The target was the flagellar protein FliJ from Comamonadaceae: MSGLEIAADMARDRRDAAVQVLAQARQKWLAAQVQLDQLESYAQECTARWATRSLSCTPELMRHHYQFMERLDHAIALQTGIVRELGQGVERAAVPVREAEARLESLRQLVQARERELQLQADRRAQKQTDEQAALQHRRHGERSEEWR

The starting nanobody, numbered sequentially along its chain, was: EVQLVESGGGVVQPGRSLRLSCAASGFTVSRYAMHWVRQAPGKGLEWIGNIFFVGLTDYNPSLKSLVTISRDDSTNTLYLQMNSLRAEDTAIYYCARARGYLPGDPGDTSNLEYWGKGTLVTVSS

The predicted pose of the binder on its target:
């Protein structure tokens, strides 16, 4: 395996590692988004139930509801921040992937260029050998004619 | 399989504090709404409170100043801290898991799918 091919293999391994880091960041972000969606849905459900019941509630139940909703809103605000921070983490993890992909592509192009050059040299060598064999076969016909003698 | 095992019950003097544990297996406690419920002798079930999957808690208003629910995600364990215990706190204490990820209506125990066997707390001098 050539040194250039070894470098390309190492670049592929680095790209694969960066992709795994990005994938992990995306999974954390997605999980946090699902939790935010669930909190928001729950808040909407709680609000809807309260709207149908508020005219028949005691002051104690009313206070409990608003205190709970305040805490729920606070949890939503915290989760929104977590989603934002994890999204920024995804963006940061994407940079090494793009850099590693660019390096890997650059090295693959060099490997391909080397392969094309070697094939051209082989093709030229094979054509030259064919031409030389035809010339040798022509000379052998002439030499065979002179064997009588 | 889902299992819930309560512990920490026993005989305790009035005015003292007690911390109950609920060891969970077969699922991750942080992904579900987890509840504490108790049943005093001769009485029905009384919802104590819950902890929501992001750590949000809600409590029975009549017990709110006396109890705290928490969990330890590293040990997959739910806790109930009870303070200033009274004779009327004598009960079997259960931990329970909601059917889904959300707690549902406050105080509604009908959606609790998995229950532990309970741990007895007796408050007596």
């Amino acid at each position: 395996m050539s040194g250039l091919e070894i470098a390309a293999d190492m670049a592929r391994d680095r790209r694969d590692a960066a992709v795994q880091v990005l994938a992990q960041a995306r999974q954390k972000w997605l999980a946090a988004q699902v939790q935010l969606d669930q909190l928001e849905s729950y808040a909407q459900e709680c609000t809807a139930r309260w709207a149908t019941r508020s005219l028949s509630c005691t002051p104690e139940l009313m206070r409990h509801h608003y205190q709970f909703m305040e805490r729920l809103d606070h949890a939503i605000a915290l989760q929104t921040g977590i989603v934002r921070e994890l999204g920024q983490g995804v963006e940061r993890a994407a940079v090494p992937v793009r850099e590693a992909e660019a390096r890997l592509e650059s090295l693959r192009q060099l490997v391909q260029a080397r392969e094309r050059e070697l094939q051209l040299q082989a093709d030229r060598r094979a054509q030259k050998q064919t031409d030389e064999q035809a010339a040798l076969q022509h000379r052998r016909h002439g030499e065979r004619s002179e064997e009588w003698r | 399989e889902v299992q819930l095992v309560e512990s920490g019950g026993g005989v305790v003097q009035p005015g003292r504090s007690l911390r109950l544990s609920c060891a969970a297996s077969g699922f991750t406690v942080s992904r579900y709404a987890m509840h504490w419920v108790r049943q005093a002798p001769g009485k029905g079930l009384e919802w104590i409170g819950n902890i929501f999957f992001v750590g949000l808690t809600d409590y029975n208003p009549s017990l709110k100043s006396l109890v705290t629910i928490s969990r330890d995600d590293s040990t997959n364990t739910l806790y109930l801290q009870m303070n200033s215990l009274r004779a009327e706190d004598t009960a079997i204490y259960y931990c329970a898991r909601a059917r889904g990820y959300l707690p549902g209506d406050p105080g509604d125990t009908s959606n609790l799918e998995y229950w532990g066997k309970g741990t007895l707390v007796t408050v007596s001098s």

Every structure and outcome here was computed, and none was measured at the bench.

With F52->W, in the binder's CDR2, predicted binding weakened. The phenylalanine had rested against the target's L39 and Y42, and the mutant could not be placed reliably on the target. Tryptophan's larger ring system may have been too bulky for that spot. The starting design remained the parent sequence.

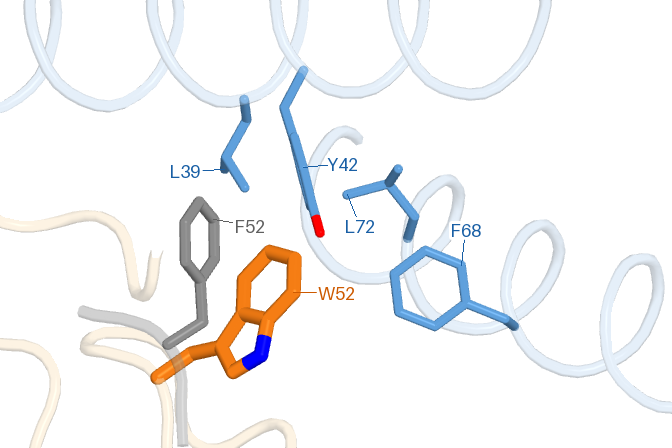
F52->W, with the old side chain in gray, the new one in orange, and target residues L39, Y42, F68 and L72 in blue. These views use one predicted model apiece and draw its polar contacts as dashes; the discussion ignores those that don't recur across predictions.

One position along, F53->L raised predicted binding. Phenylalanine had touched the target's Q35 and Q38, whereas leucine lay against Q38, L39 and Y42. The smaller, branched side chain perhaps fitted this helical surface better, even though binder L56 lost its contact with target R71, and binder D105 its packing against target R49. This mutant became the parent sequence.

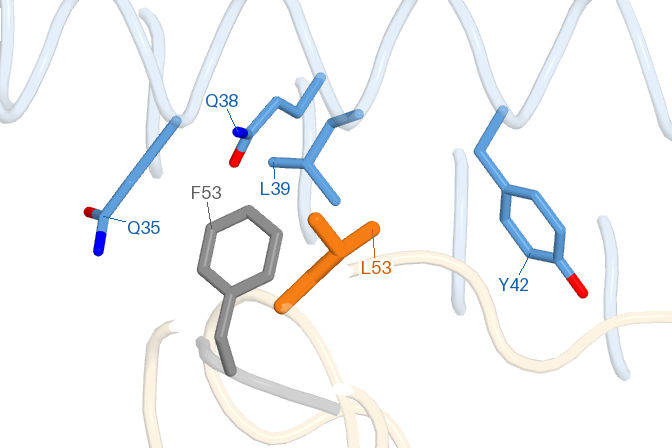
F53->L beside target residues Q35, Q38, L39 and Y42.

I'd call D58->L, also in CDR2, a loser for predicted binding. The aspartate had hydrogen-bonded to the target's H64 while leaning on F68. Leucine cannot make that bond, which may be why the mutant had no dependable docked structure. The edit was dropped.

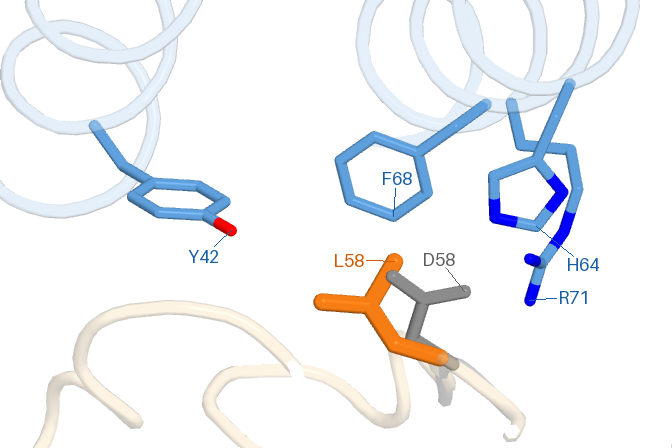
D58->L with target residues Y42, H64, F68 and R71.

Due to D58->G together with D105->E in CDR3, the modelled interaction was badly undermined. Glycine removed the side chain that had met target H64 and F68. Glutamate kept the charge with which D105 had formed salt bridges to target R49 and R53, but on a longer arm. No trustworthy complex emerged, and I couldn't divide the blame between the edits. Neither was kept.

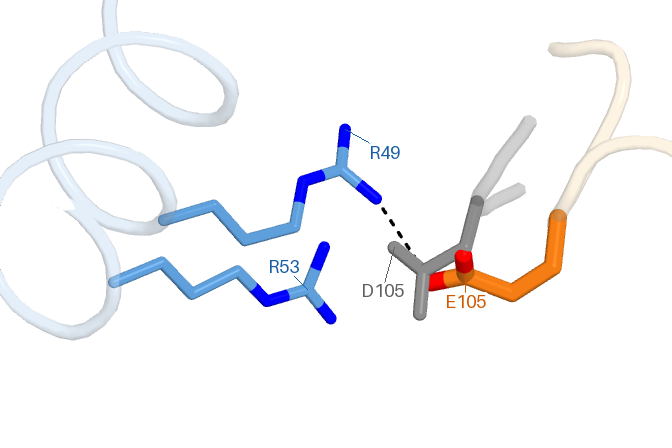
D105->E next to target residues R49 and R53.

Under A98->K and Y101->P, both in CDR3, computed affinity went up. Position 98 made no consistent contact before or after, and proline touched target Q38 as tyrosine had. The differences lay elsewhere: binder L56 reached target A75, binder L102 reached Q38, and the backbone of binder G104 gained a hydrogen bond to target Y42. Meanwhile, binder L53 let go of Y42, and binder V54 of target Q35 and L39. The loop may have settled differently, though neither edit could be credited alone. Both entered the parent sequence.

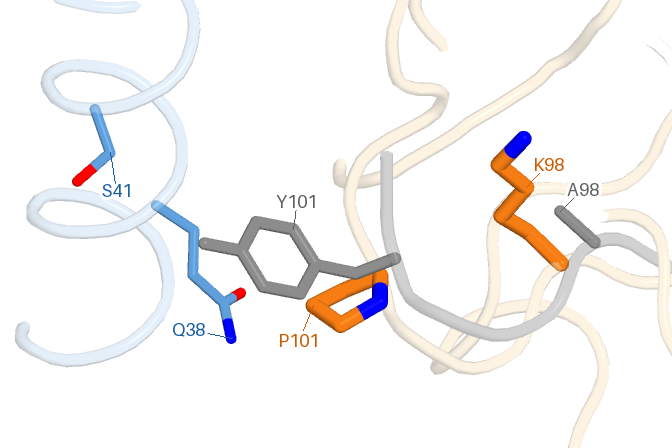
Y101->P and A98->K, with target residues Q38 and S41.

When G104->F was made in CDR3, the nanobody was predicted to bind far worse. The glycine's backbone had hydrogen-bonded to the target's Y42 and R49, and the mutant found no convincing fit. Glycine allows close approaches and unusual backbone angles, either of which a phenylalanine could have prevented. Glycine stayed.

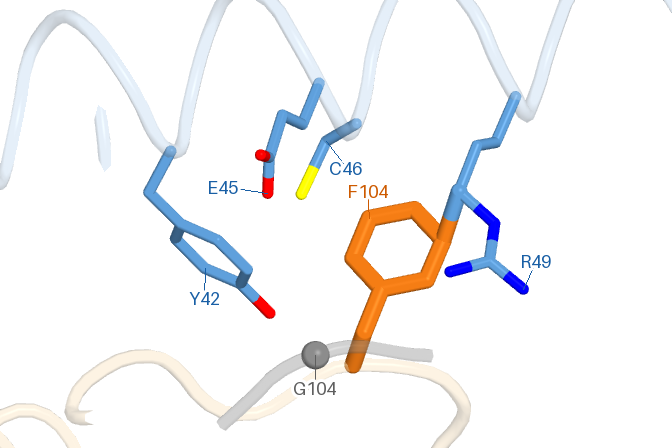
G104->F among target residues Y42, E45, C46 and R49.

With D58->W and D105->Y, predicted binding weakened sharply. Both aspartates gave way to large aromatics, one where the binder had met target H64 and F68, the other where it had paired with target R49 and R53. Lost polar contacts or added bulk could have been responsible, but the complex was too uncertain to say. The pair was discarded.

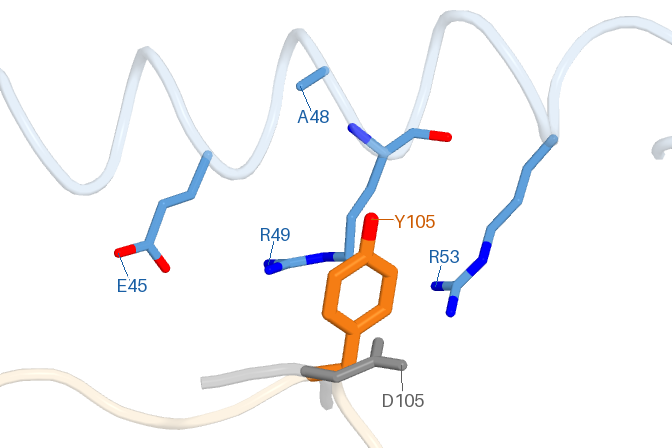
D105->Y, laid onto the parent sequence's pose, with target residues E45, A48, R49 and R53.

Next came L53->R in CDR2 with P103->W in CDR3, and here the edits greatly lowered expected binding. Leucine had sat against target Q38 and L39, and proline against target Y42. Both replacements were larger and one was charged, but without a credible docked structure I couldn't tell which mattered. The parent sequence stood.

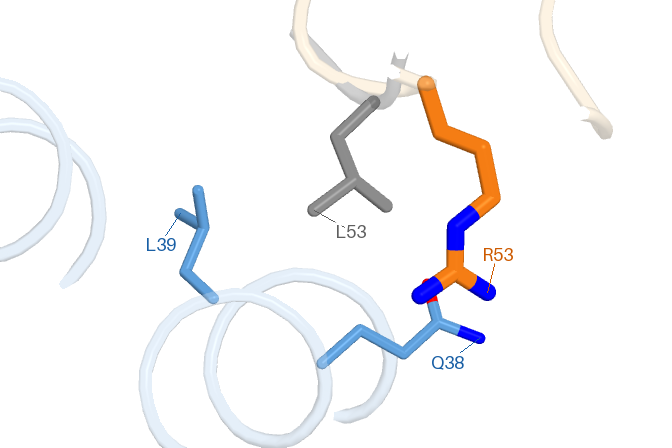
L53->R, laid onto the parent sequence's pose, with target residues Q38 and L39.

I'd call V29->F, in CDR1, a winner for predicted binding. Neither residue made lasting contact with the target, so the effect was presumably indirect, perhaps through the larger side chain adjusting how the loops sat. Binder F52 gained contacts with target Q38 and L39 while losing F68, binder L53 gained target Q35, and binder L56 lost target A75. The edit was carried forward.

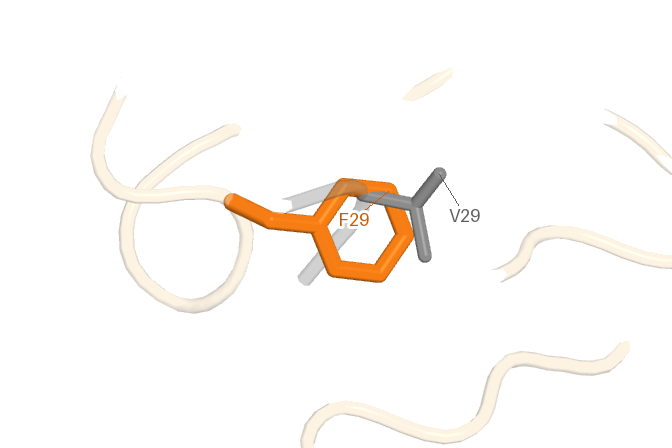
V29->F, with no target residue close enough to be drawn.

Due to D58->V and P103->G, the computed interaction was severely undermined. Valine could not reproduce the aspartate's hydrogen bond to target H64, and glycine lacked the proline ring that had met target Y42. Glycine may also have loosened the loop, but the mutant's placement was unreliable and the two effects were inseparable. Both edits were set aside.

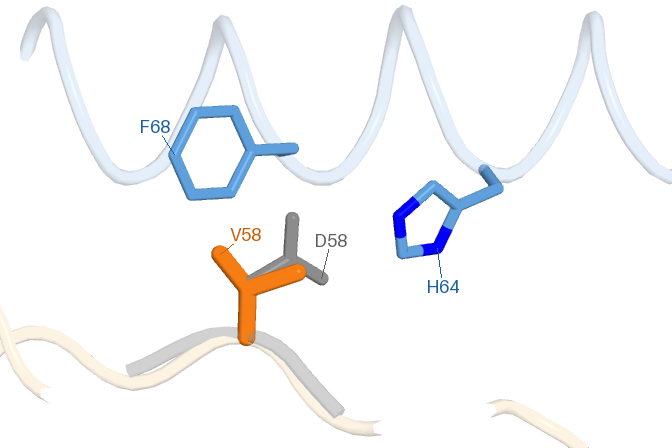
D58->V, laid onto the parent sequence's pose, with target residues H64 and F68.

Under S30->T, in CDR1, predicted affinity held steady. Serine had only grazed the target's Q35, while threonine made a backbone hydrogen bond to it. Such a bond can do little more than replace one with water, which might explain the lack of benefit. The parent sequence kept its serine.

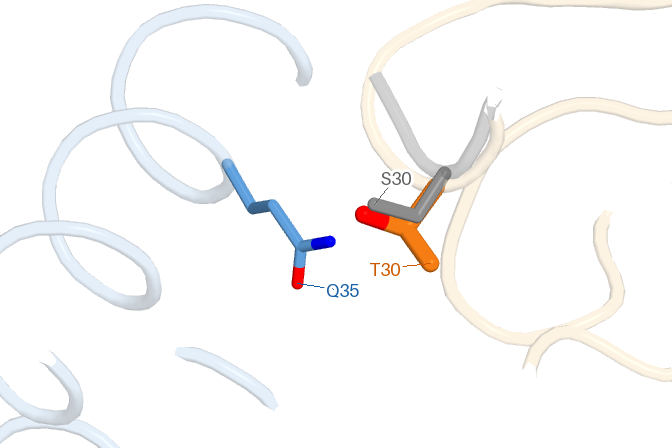
S30->T beside target residue Q35.

Once F52->V was made, the nanobody was expected to bind far worse. Phenylalanine had spanned the target's Q38, L39 and Y42, but valine reached only Y42. Binder G104 also lost its backbone hydrogen bond to Y42, and binder V54 traded target A75 for L39. Since tryptophan had also fared poorly, I inferred that this site suited a side chain of about phenylalanine's size and shape. F52 stayed.

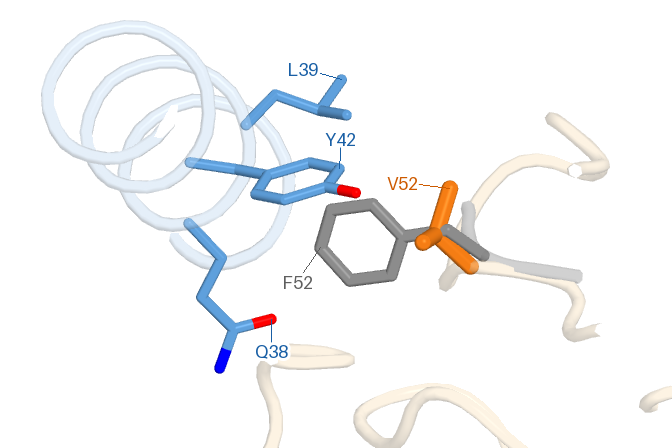
F52->V with target residues Q38, L39 and Y42.

With D105->I, modelled binding was about unchanged. Isoleucine still lay against the target's R49 but gave up the salt bridges to R49 and R53. Those bridges were apparently dispensable, perhaps because contact with the arginine's long side chain served well enough. This cast suspicion on position 58 in the earlier mutants that changed both aspartates, without settling the matter. The edit was not adopted.

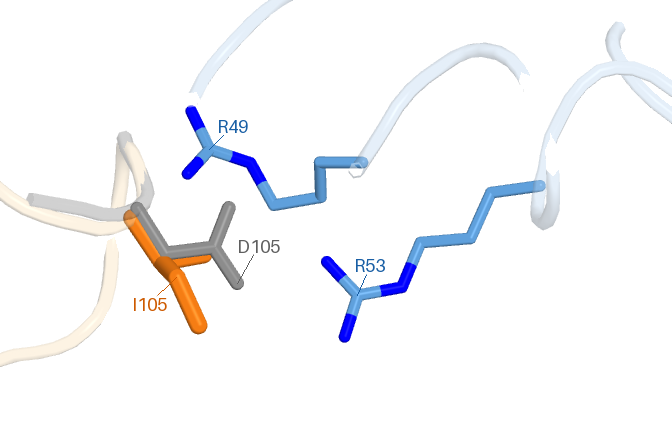
D105->I next to target residues R49 and R53.

Back in CDR2, L53->K kept predicted binding steady. Leucine had nestled against target Q35, Q38 and L39. Lysine kept the L39 contact and hydrogen-bonded to both glutamines, as befits a hydrocarbon chain with a polar tip. Any gain may have been offset elsewhere, since binder V54 lost target A75, and binder L56 and D58 both lost target F68. Leucine was retained.

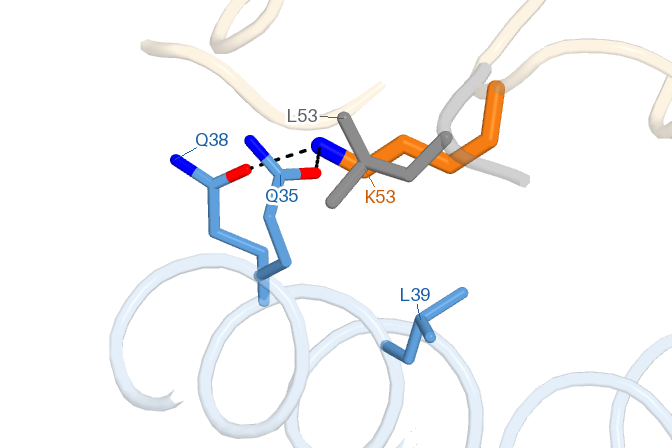
L53->K with target residues Q35, Q38 and L39.

I'd call D58->Y a loser for computed binding. Tyrosine preserved the contact with target F68 but lost the hydrogen bond to H64, while binder V54 exchanged target A75 for L39. Together with the leucine mutant at this position, that suggested touching F68 was not enough, and that the short, acidic partner for H64 mattered. The aspartate stayed.

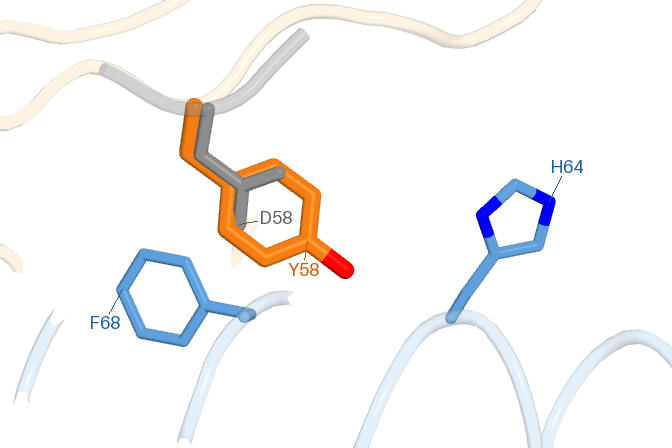
D58->Y beside target residues H64 and F68.

P101->F left the predicted interaction undisturbed. Phenylalanine touched the target's Q38, just as proline and the original tyrosine had. Proline's rigidity therefore seemed unnecessary here, a reason for caution about crediting it with the gain it had shared with A98->K. The parent sequence was unchanged.

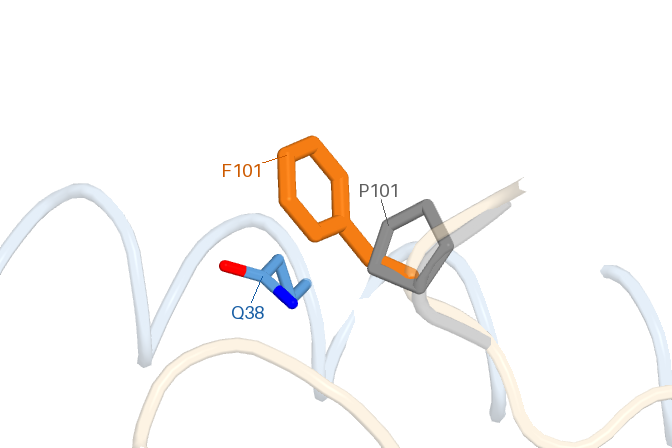
P101->F beside target residue Q38.

Under P103->D, predicted affinity went down steeply. Proline had rested on the target's Y42, whereas aspartate held no stable contact. Binder F52 also lost target Q38, binder L53 lost target Q35, and binder V54 switched from target A75 to L39. Proline's ring often sits well on an aromatic face, and here it may also have held CDR3 in shape. The edit was rejected.

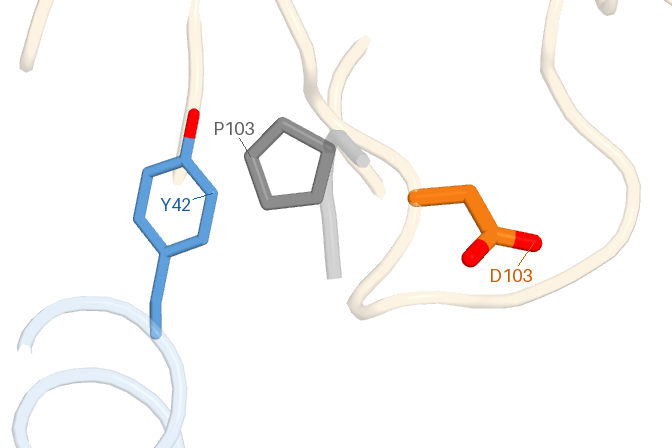
P103->D beside target residue Y42.

The best design overall thus carried V29->F, F53->L, A98->K and Y101->P. It was predicted to bind far better than the start, with moderate confidence in its modelled interface. Its sequence was: EVQLVESGGGVVQPGRSLRLSCAASGFTFSRYAMHWVRQAPGKGLEWIGNIFLVGLTDYNPSLKSLVTISRDDSTNTLYLQMNSLRAEDTAIYYCARKRGPLPGDPGDTSNLEYWGKGTLVTVSS

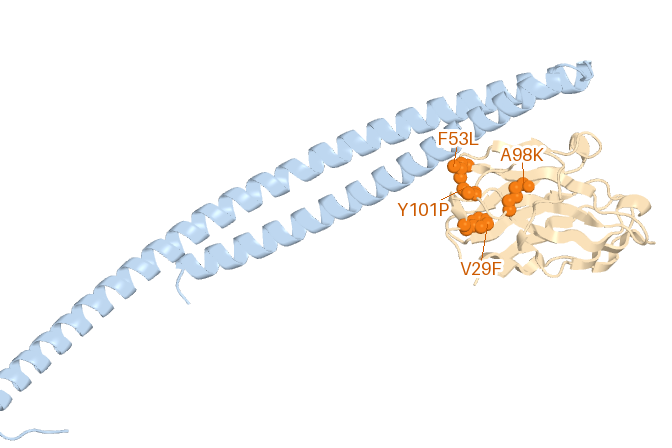
The whole final complex, with the target in pale blue, the binder in pale orange, and the side chains that differ from the start as orange spheres.

So what did this target want from a binder? The predictions favored CDR2 and CDR3 fitting closely around its helical residues Q38, L39 and Y42. In the binder's CDR2, that meant phenylalanine at 52 and leucine at 53, where lysine did about as well. They also favored aspartate at 58, facing target H64 and F68. Binder V54, L56 and the T57 backbone extended the interface across target F68 to A75, although those positions were never varied.

In CDR3, the predictions favored proline at 103 and glycine at 104, both meeting target Y42, beside the untested L102. There was more freedom at 101, which accepted proline or phenylalanine, and at 105, which accepted an acid or a branched hydrocarbon. Away from direct contact, phenylalanine was preferred to valine at binder position 29. The changes to avoid, as modelled, were shrinking or enlarging the side chain at 52, putting a hydrophobic or aromatic residue at 58, placing an acid at 103, and adding bulk at 104.